Q: The target is a bacteriophage T5 Orf172 DNA-binding domain-containing protein from Gammaproteobacteria, and the binder is a nanobody.

Target sequence: MAGKSPKGPGYIYIFVNETNPNEVKIGLSINPVARRKQLHSTGTAKPMYIHSVWEVPNMKEAETIAHEVMKGHRVNPKREFFHLVPEEAALDLETPHQHFGGHDLADEYIYTIAGLIEDAWEYCDIDYTQVKGNTYY

Starting nanobody: EVQLVESGGGLVQPGGSLTLSCAASGFTFDNYRMAWYRQAPGKKRELVAGVYGLGITLYMDSVKGRFTISRDNAKNSVYLQMNSLRAEDTAVYYCAAKYTEDGNERYWGQGTLVTVSS

Computed backbone of the complex, before any changes:
């Protein structure tokens, strides 16, 4: 059951590690809220929060492209975790940033990554719709 | 009211150069990803180049090394420097703005025609 690659409609998400903002998970789910809860509730859980969610007609296709965009940032080839910046620059992520109303630098990197993924989907002719805030979760 | 106004298009010979400009108004420019798209007759619109937060840029493969996108936040403007132009670069070029925090919020200019012909 687990491990099958879904080719149907669903969601692509970016989850952010609550205690290490340099670490994000980019994956697919038919229910991102339930997926986050599953990750949170295990004994080795990483406490994650939902940053971005997109509805897509083919989850595996969209995820593959998103992972290709981020391949140079991948922590481990067998896992779907990525670092925003090299480890030596990770402390800089908490620096307040005056752009965009005072968002920290980690938010700037995540929004940039989201934009790169969206543009890659558009280049590959993949439909997507960003899911707004609390309308889903 | 949001406006994106492109300029700088025209007729140019192969191997020539043009600079496209896009002046933006009606929104907080710094909060938007800026891009140039183009659409040739009978083809779908395609991304040419984008410039994101932190100065990160993206180019389609066929224009890498020939085109340079840049933005000037003080002038609320984005530019596309096009060098070594080819006939296949002939298209209407559109400036686009997409809100950084909400990719569904996007705006388009009216377009500027670039014709590369002998």
């Amino acid at each position: 059951m687990a491990g099958k690659s879904p080719k149907g409609p669903g969601y692509i998400y970016i989850f952010v590690n609550e205690t290490n903002p340099n670490e994000v998970k980019i994956g697919l789910s038919i229910n991102p809220v339930a997926r986050r809860k599953q990750l949170h509730s295990t004994g080795t859980a990483k406490p994650m929060y939902i940053h971005s969610v997109w509805e897509v007609p083919n989850m595996k296709e969209a995820e593959t492209i998103a992972h290709e965009v981020m391949k140079g940032h991948r922590v481990n080839p067998k896992r779907e975790f990525f670092h925003l910046v090299p480890e030596e620059a990770a402390l800089d992520l908490e620096t307040p940033h005056q752009h965009f109303g005072g968002h920290d630098l980690a938010d700037e990197y995540i929004y940039t990554i989201a934009g790169l993924i969206e543009d890659a989907w558009e280049y590959c002719d993949i439909d997507y719709t960003q899911v707004k805030g609390n309308t889903y979760y | 009211e949001v406006q994106l106004v492109e300029s700088g298009g025209g007729l140019v010979q192969p191997g020539g150069s043009l600079t496209l400009s896009c002046a933006a108004s009606g929104f907080t420019f710094d909060n938007y990803r800026m891009a140039w798209y183009r659409q040739a007759p009978g083809k779908k619109r395609e991304l040419v180049a984008g410039v994101y937060g932190l100065g990160i840029t993206l180019y389609m493969d066929s224009v890498k090394g020939r085109f340079t996108i840049s933005r000037d936040n003080a002038k609320n403007s984005v530019y596309l420097q096009m060098n070594s132009l080819r006939a296949e670069d002939t298209a209407v070029y559109y400036c686009a703005a997409k809100y950084t925090e909400d990719g569904n919020e996007r705006y388009w200019g009216q377009g500027t025609l670039v014709t590369v012909s002998s």

How does this design sit on the target?

A: The structures and binding effects are computed, so they are plausible estimates rather than measurements. Numbering runs sequentially along each chain, not by an antibody scheme.

The nanobody lies against a helical stretch of the target. Its CDR2 loop covers target Thr112, Gly115 and Leu116, while binder Arg33, Lys98 and Arg106 meet an acidic patch formed by target Glu118, Asp119 and Glu122. CDR1 also touches target His99, and CDR3 reaches target Phe100, Tyr111, Gln130 and Lys132. This design is the first baseline, and a variant replaces the baseline only if predicted to bind better.

Q: What does Glu101Asp in CDR3 do?

A: It is predicted to bind worse. Binder Glu101 rests against target Tyr111, whereas the aspartate variant has no reliable pose. The charge is unchanged, so the shorter reach may be responsible.

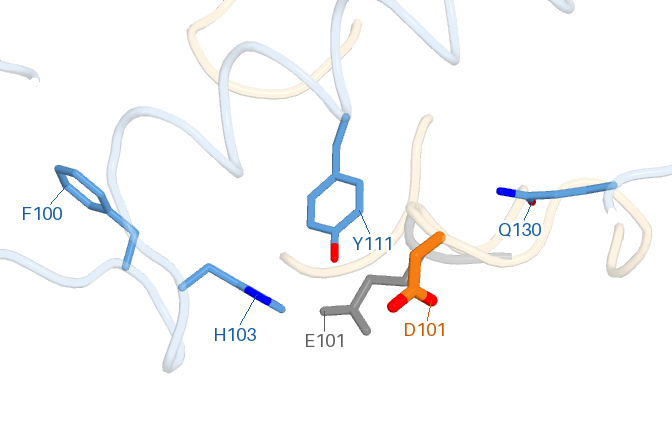
Glu101Asp near target Tyr111 and Gln130, with the old side chain in gray, the new one in orange and target residues in blue. Throughout, dashed lines are the polar contacts of just the one model drawn; the discussion ignores those that don't recur across predictions.

Q: How about Gly53Arg in CDR2?

A: Predicted binding is about the same, so the baseline stays. The glycine only grazes target Thr112. Arginine lies against target Phe100 and forms a salt bridge with Glu108, while binder Leu54 and Glu101 gain contact with target Phe100 and His103, respectively. The cost of immobilizing a long side chain may offset these additions.

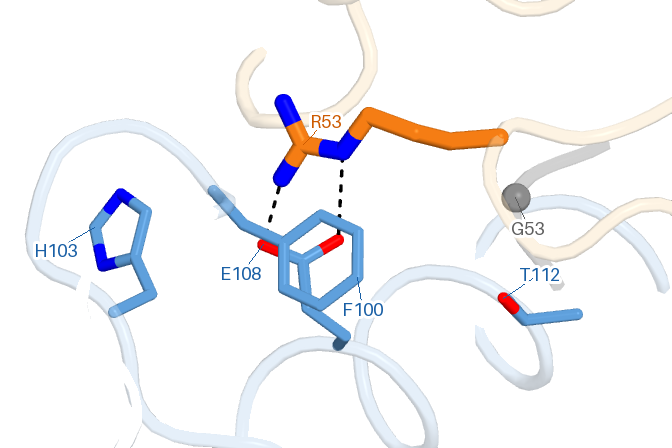
Gly53Arg with target Phe100, His103, Glu108 and Thr112.

Q: And Tyr52Met, next door?

A: The calculation strongly disfavors it. Binder Tyr52 spreads over target Thr112, Gly115, Leu116 and Asp119, and hydrogen-bonds to that aspartate. With methionine, the nanobody cannot be placed with confidence. A glycine leaves a shallow hollow on a helix that probably suits a flat ring, and methionine offers neither the ring nor the hydroxyl.

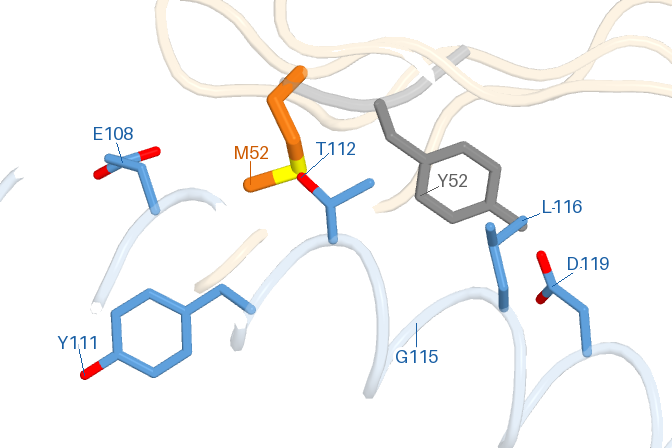
Tyr52Met with target Thr112, Gly115, Leu116 and Asp119.

Q: What happens with Asn104Gly in CDR3?

A: This mutation is predicted to diminish binding. Binder Asn104 sits against target Gln130 and hydrogen-bonds to its backbone. Glycine has no side chain to do either and may also loosen the loop, though the variant's pose is too uncertain to tell.

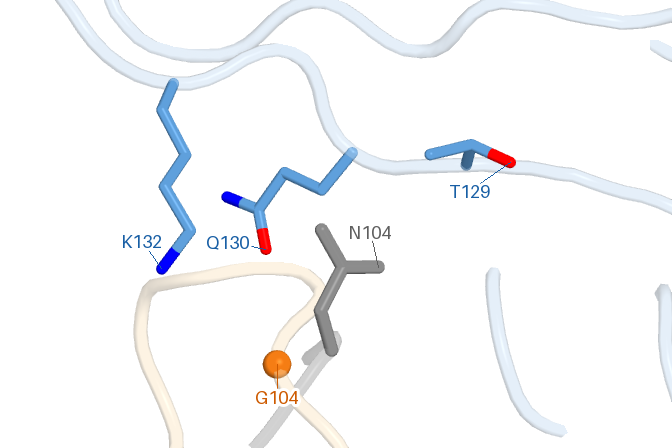
Asn104Gly laid onto the baseline pose, beside target Thr129, Gln130 and Lys132.

Q: How does Arg33Leu in CDR1 fare?

A: It is predicted to bind far worse. Binder Arg33 lies over target Gly115 and forms a salt bridge with Glu118, and no dependable arrangement emerges with leucine. A shorter, nonpolar side chain is presumably a poor partner for this acidic part of the helix.

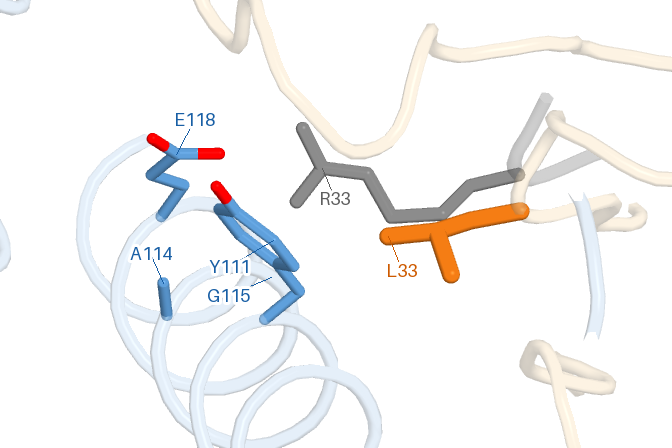
Arg33Leu with target Tyr111, Ala114, Gly115 and Glu118.

Q: What about Lys98Glu in CDR3?

A: It is heavily disfavored by the calculation. Binder Lys98 forms salt bridges with target Glu118, Asp119 and Glu122 and a hydrogen bond with Tyr128. The glutamate variant finds no convincing pose, probably because the acidic patch repels the new negative charge.

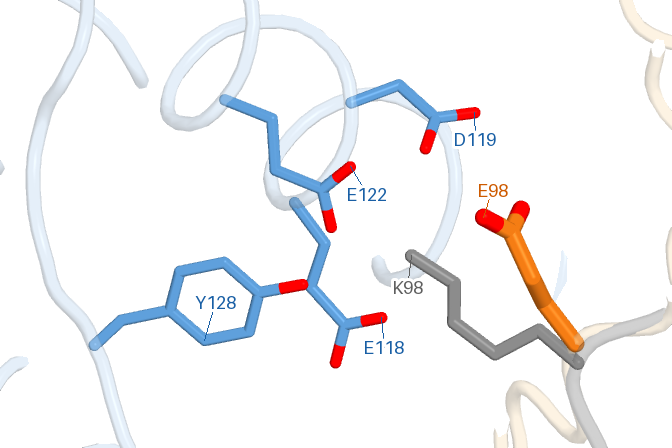
Lys98Glu laid onto the baseline pose, with target Glu118, Asp119, Glu122 and Tyr128.

Q: Back at binder position 104, what does Asn104Pro do?

A: It is predicted to diminish binding sharply. The asparagine's hydrogen bond to the backbone of target Gln130 is again unavailable, and the complex is again uncertain. Proline also restricts the backbone and removes its amide hydrogen, which may explain why the penalty exceeds glycine's.

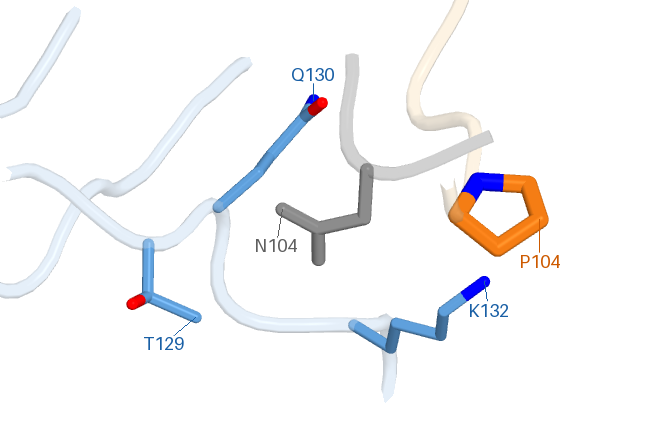
Asn104Pro laid onto the baseline pose, beside target Thr129, Gln130 and Lys132.

Q: And Asn31Phe in CDR1?

A: The calculation has no clear preference, so the starting design remains the baseline. Binder Asn31 has no steady partner in that design, while phenylalanine leans on target His99 and Phe100. The backbone of binder Glu101 also gains a hydrogen bond to target Gln130. The contacts do not explain why these additions bring no benefit.

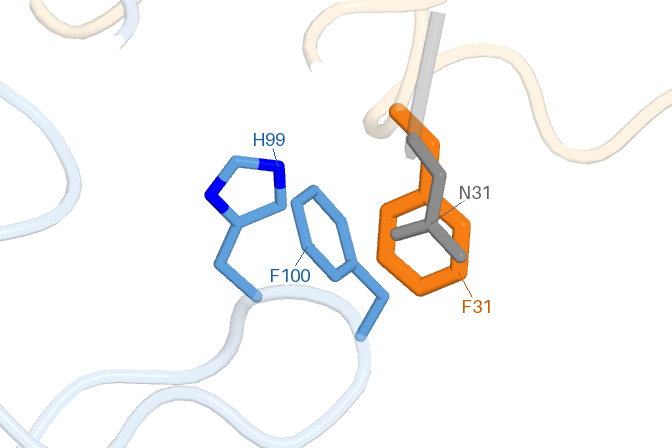
Asn31Phe with target His99 and Phe100.

Q: What comes of Gly103Ser in CDR3?

A: It is predicted to boost binding and becomes the new baseline. The glycine hydrogen-bonds to target Gln130 through its backbone. Serine keeps that bond and adds side-chain hydrogen bonds to target Glu118 and Gln130. Its small hydroxyl seems to reach these polar partners without displacing the loop.

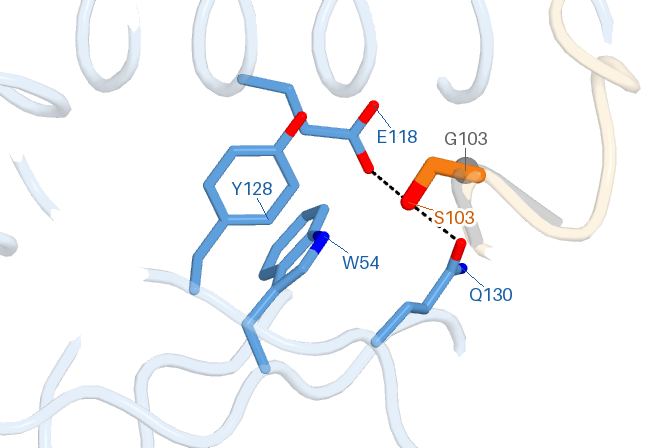
Gly103Ser with target Trp54, Glu118, Tyr128 and Gln130.

Q: With Ser103 in place, how does Glu101Phe do?

A: Predicted binding is essentially unchanged, and the glutamate stays. In this baseline, binder Glu101 touches target His103 and Tyr111, hydrogen-bonds to that histidine, and bonds through its backbone to target Gln130 and Lys132. Phenylalanine gives up the hydrogen bonds and nestles among target Phe100, His103 and Tyr111. Aromatic packing may roughly repay the lost polar contacts.

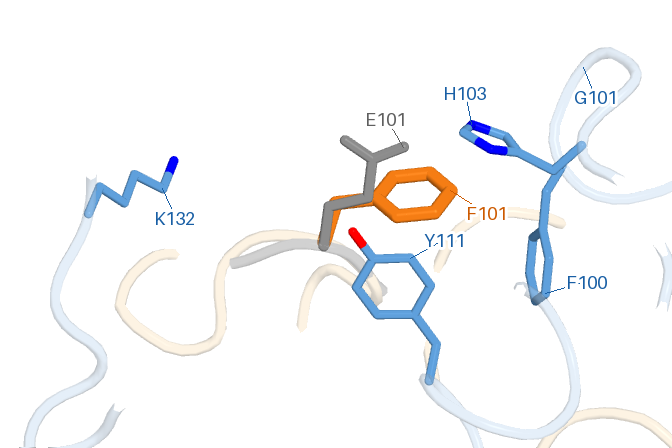
Glu101Phe with target Phe100, His103, Tyr111 and Lys132.

Q: What about Thr100Ala, also in CDR3?

A: The calculation favors it, so it joins Ser103 in the baseline. Binder Thr100 contacts target His103 and Tyr111, whereas alanine sits against target Phe100. Binder Arg33 now reaches that ring too, and the backbone of binder Leu54 gains a hydrogen bond to target Glu108. Removing the branched side chain may let the neighboring loops settle more snugly.

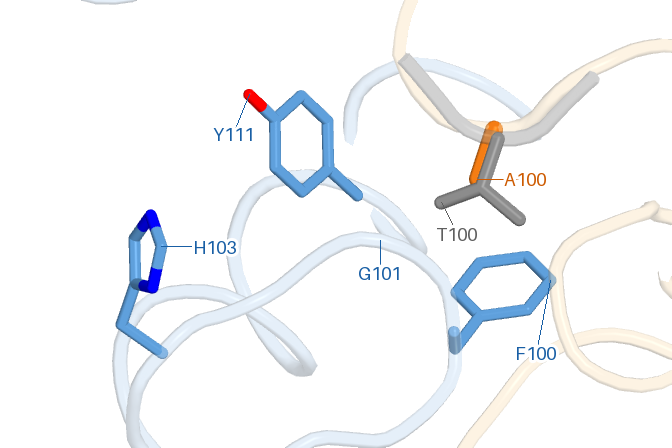
Thr100Ala with target Phe100, His103 and Tyr111.

Q: How does Glu101Tyr fare on that baseline?

A: This variant is predicted to bind worse and is set aside. Binder Glu101 here touches target Gly101 and Tyr111. Tyrosine contacts target His103, Glu108 and Tyr111 and hydrogen-bonds to Glu108, while binder Asp102 and Asn104 gain contacts with target Tyr111 and Gln130, respectively.

However, binder Asn31 loses a hydrogen bond to the backbone of target Gly101, and the Arg33 and Leu54 contacts that came with Ala100 disappear. The hydroxyl may draw the loop into a less useful position. Phenylalanine's neutral result comes from a different baseline, though, so the comparison does not isolate the hydroxyl.

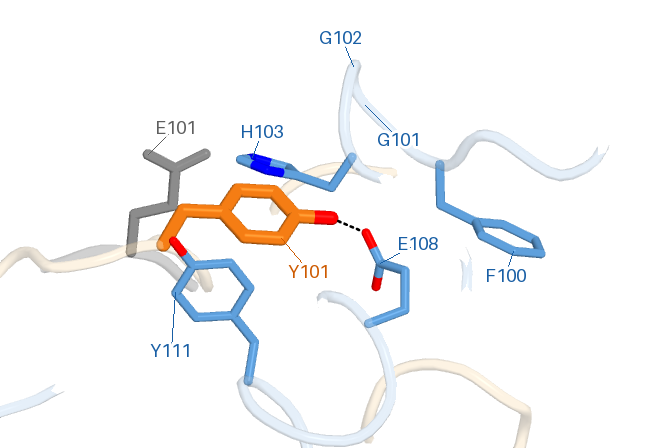
Glu101Tyr with target Gly101, His103, Glu108 and Tyr111.

Q: What does Lys98Ile do?

A: It is predicted to bind better and is carried forward with Ala100 and Ser103. The lysine's salt bridges to target Glu118, Asp119 and Glu122 go, as does its hydrogen bond to Tyr128, and isoleucine makes no lasting contact with the target. The gains appear elsewhere: binder Asp30 hydrogen-bonds to target His99, binder Arg33 presses against target Glu118, and framework Met60 meets target Tyr123.

Perhaps the lysine's bonds do not repay the cost of stripping water from its charge, or isoleucine supports the loop better. Together with Lys98Glu, this suggests that the position can do without a positive charge but does not tolerate a negative one.

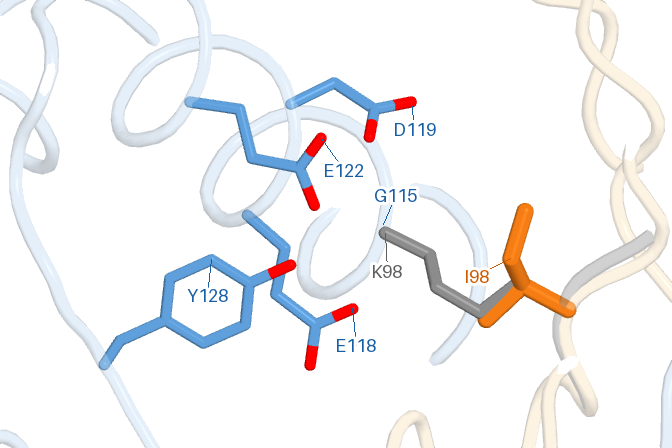
Lys98Ile with target Glu118, Asp119, Glu122 and Tyr128.

Q: And Ser103Asn?

A: The calculation disfavors it by a wide margin. The serine's hydrogen bonds to target Glu118 and Gln130 give way to a bond from asparagine to the backbone of target Tyr111. Binder Asp30 and Asn104 also lose their hydrogen bonds to target His99 and Gln130, respectively. The larger amide apparently does not fit where the hydroxyl does.

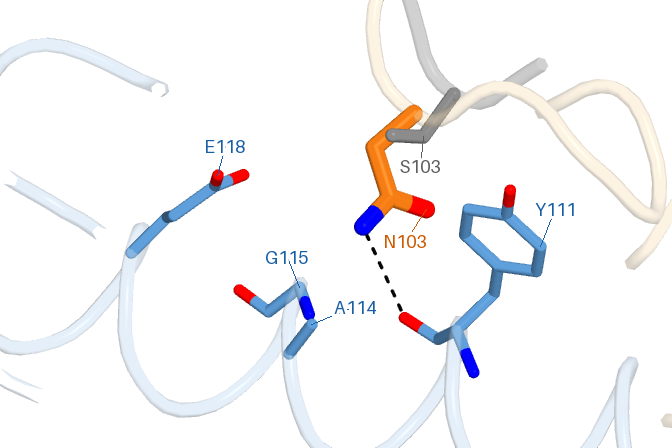
Ser103Asn with the baseline binder laid onto the variant's pose, near target Tyr111, Gly115 and Glu118.

Q: What is the effect of Leu58Asp in CDR2?

A: It is predicted to diminish binding greatly. Binder Leu58 makes a hydrophobic contact with target Leu116, and the aspartate variant has no trustworthy placement. A carboxylate is probably ill suited both to that leucine and to nearby target Asp119.

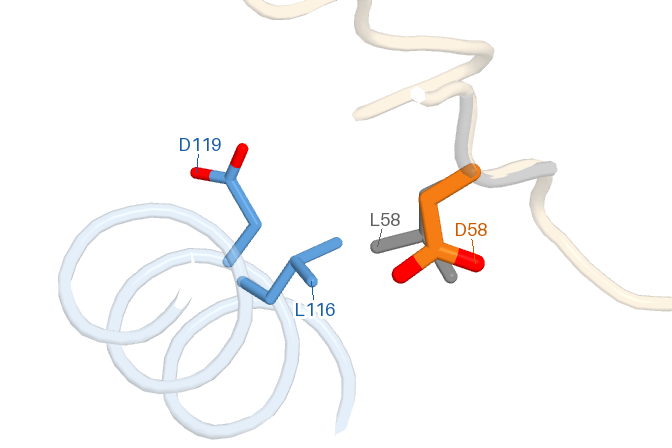
Leu58Asp laid onto the baseline pose, with target Leu116 and Asp119.

Q: How about Ser103Arg?

A: It is predicted to bind much worse. Arginine keeps the backbone bond to target Gln130, but trades the serine's side-chain hydrogen bonds for packing against target Glu118 and Gln130 and a salt bridge with Glu118. Binder Asp102 also pairs with target Lys132. Meanwhile, binder Asp30 loses its hydrogen bonds to target His99 and Phe100, and binder Arg33 leaves Phe100. Making room for arginine seems to cost more at CDR1 than the salt bridges return.

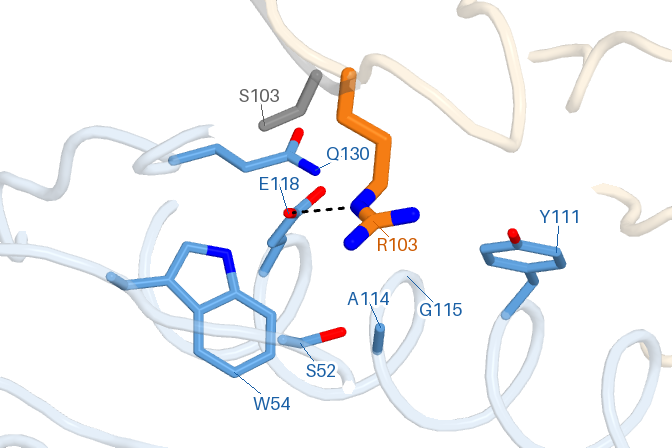
Ser103Arg with target Trp54, Tyr111, Glu118 and Gln130.

Q: What happens with Ser103Tyr?

A: It is strongly disfavored by the calculation. Where serine links target Glu118 and Gln130, tyrosine leaves the complex without a well-defined pose. It has a hydroxyl too, but its ring is probably too bulky, in keeping with the asparagine and arginine results.

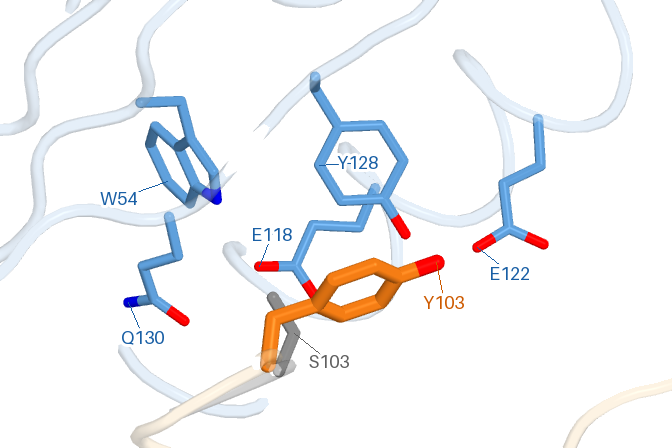
Ser103Tyr laid onto the baseline pose, with target Trp54, Glu118, Tyr128 and Gln130.

Q: Which design comes out best overall?

A: The one carrying Lys98Ile, Thr100Ala and Gly103Ser, all in CDR3. It is predicted to bind far better than the start, and its interface is modelled with confidence.

Final nanobody: EVQLVESGGGLVQPGGSLTLSCAASGFTFDNYRMAWYRQAPGKKRELVAGVYGLGITLYMDSVKGRFTISRDNAKNSVYLQMNSLRAEDTAVYYCAAIYAEDSNERYWGQGTLVTVSS

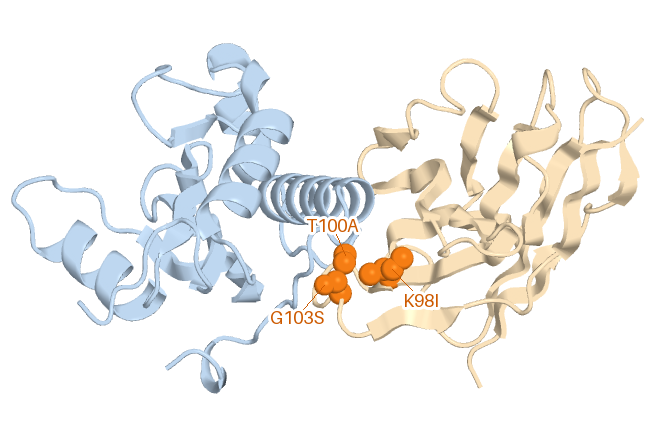
The whole final complex, with the target in pale blue, the binder in pale orange and the Lys98Ile, Thr100Ala and Gly103Ser side chains as orange spheres.

Q: What does this target want from a binder?

A: Along the target helix, the predictions favor an aromatic ring with a hydroxyl at binder position 52, covering target Gly115 and bonding to Asp119, and a hydrophobic side chain at 58 against target Leu116. They also favor arginine at 33, which pairs with target Glu118 and Asp119. Binder Tyr37 and Arg106 engage target Glu122, though no variant tests them.

In CDR3, they favor isoleucine over lysine at 98, a small alanine at 100, serine at 103 to link target Glu118 and Gln130, and asparagine at 104 to hold the target's backbone. Binder position 101 accepts glutamate or, on the baseline tried, phenylalanine, while aspartate and tyrosine fare worse.

The predictions argue against negative charge at binder positions 58 and 98, side chains larger than serine at 103, and glycine or proline at 104. Extra contacts from bigger residues at 31 and 53 bring no clear gain. Overall, they favor a compact CDR3 fit that keeps CDR1 and CDR2 seated, even at the price of salt bridges.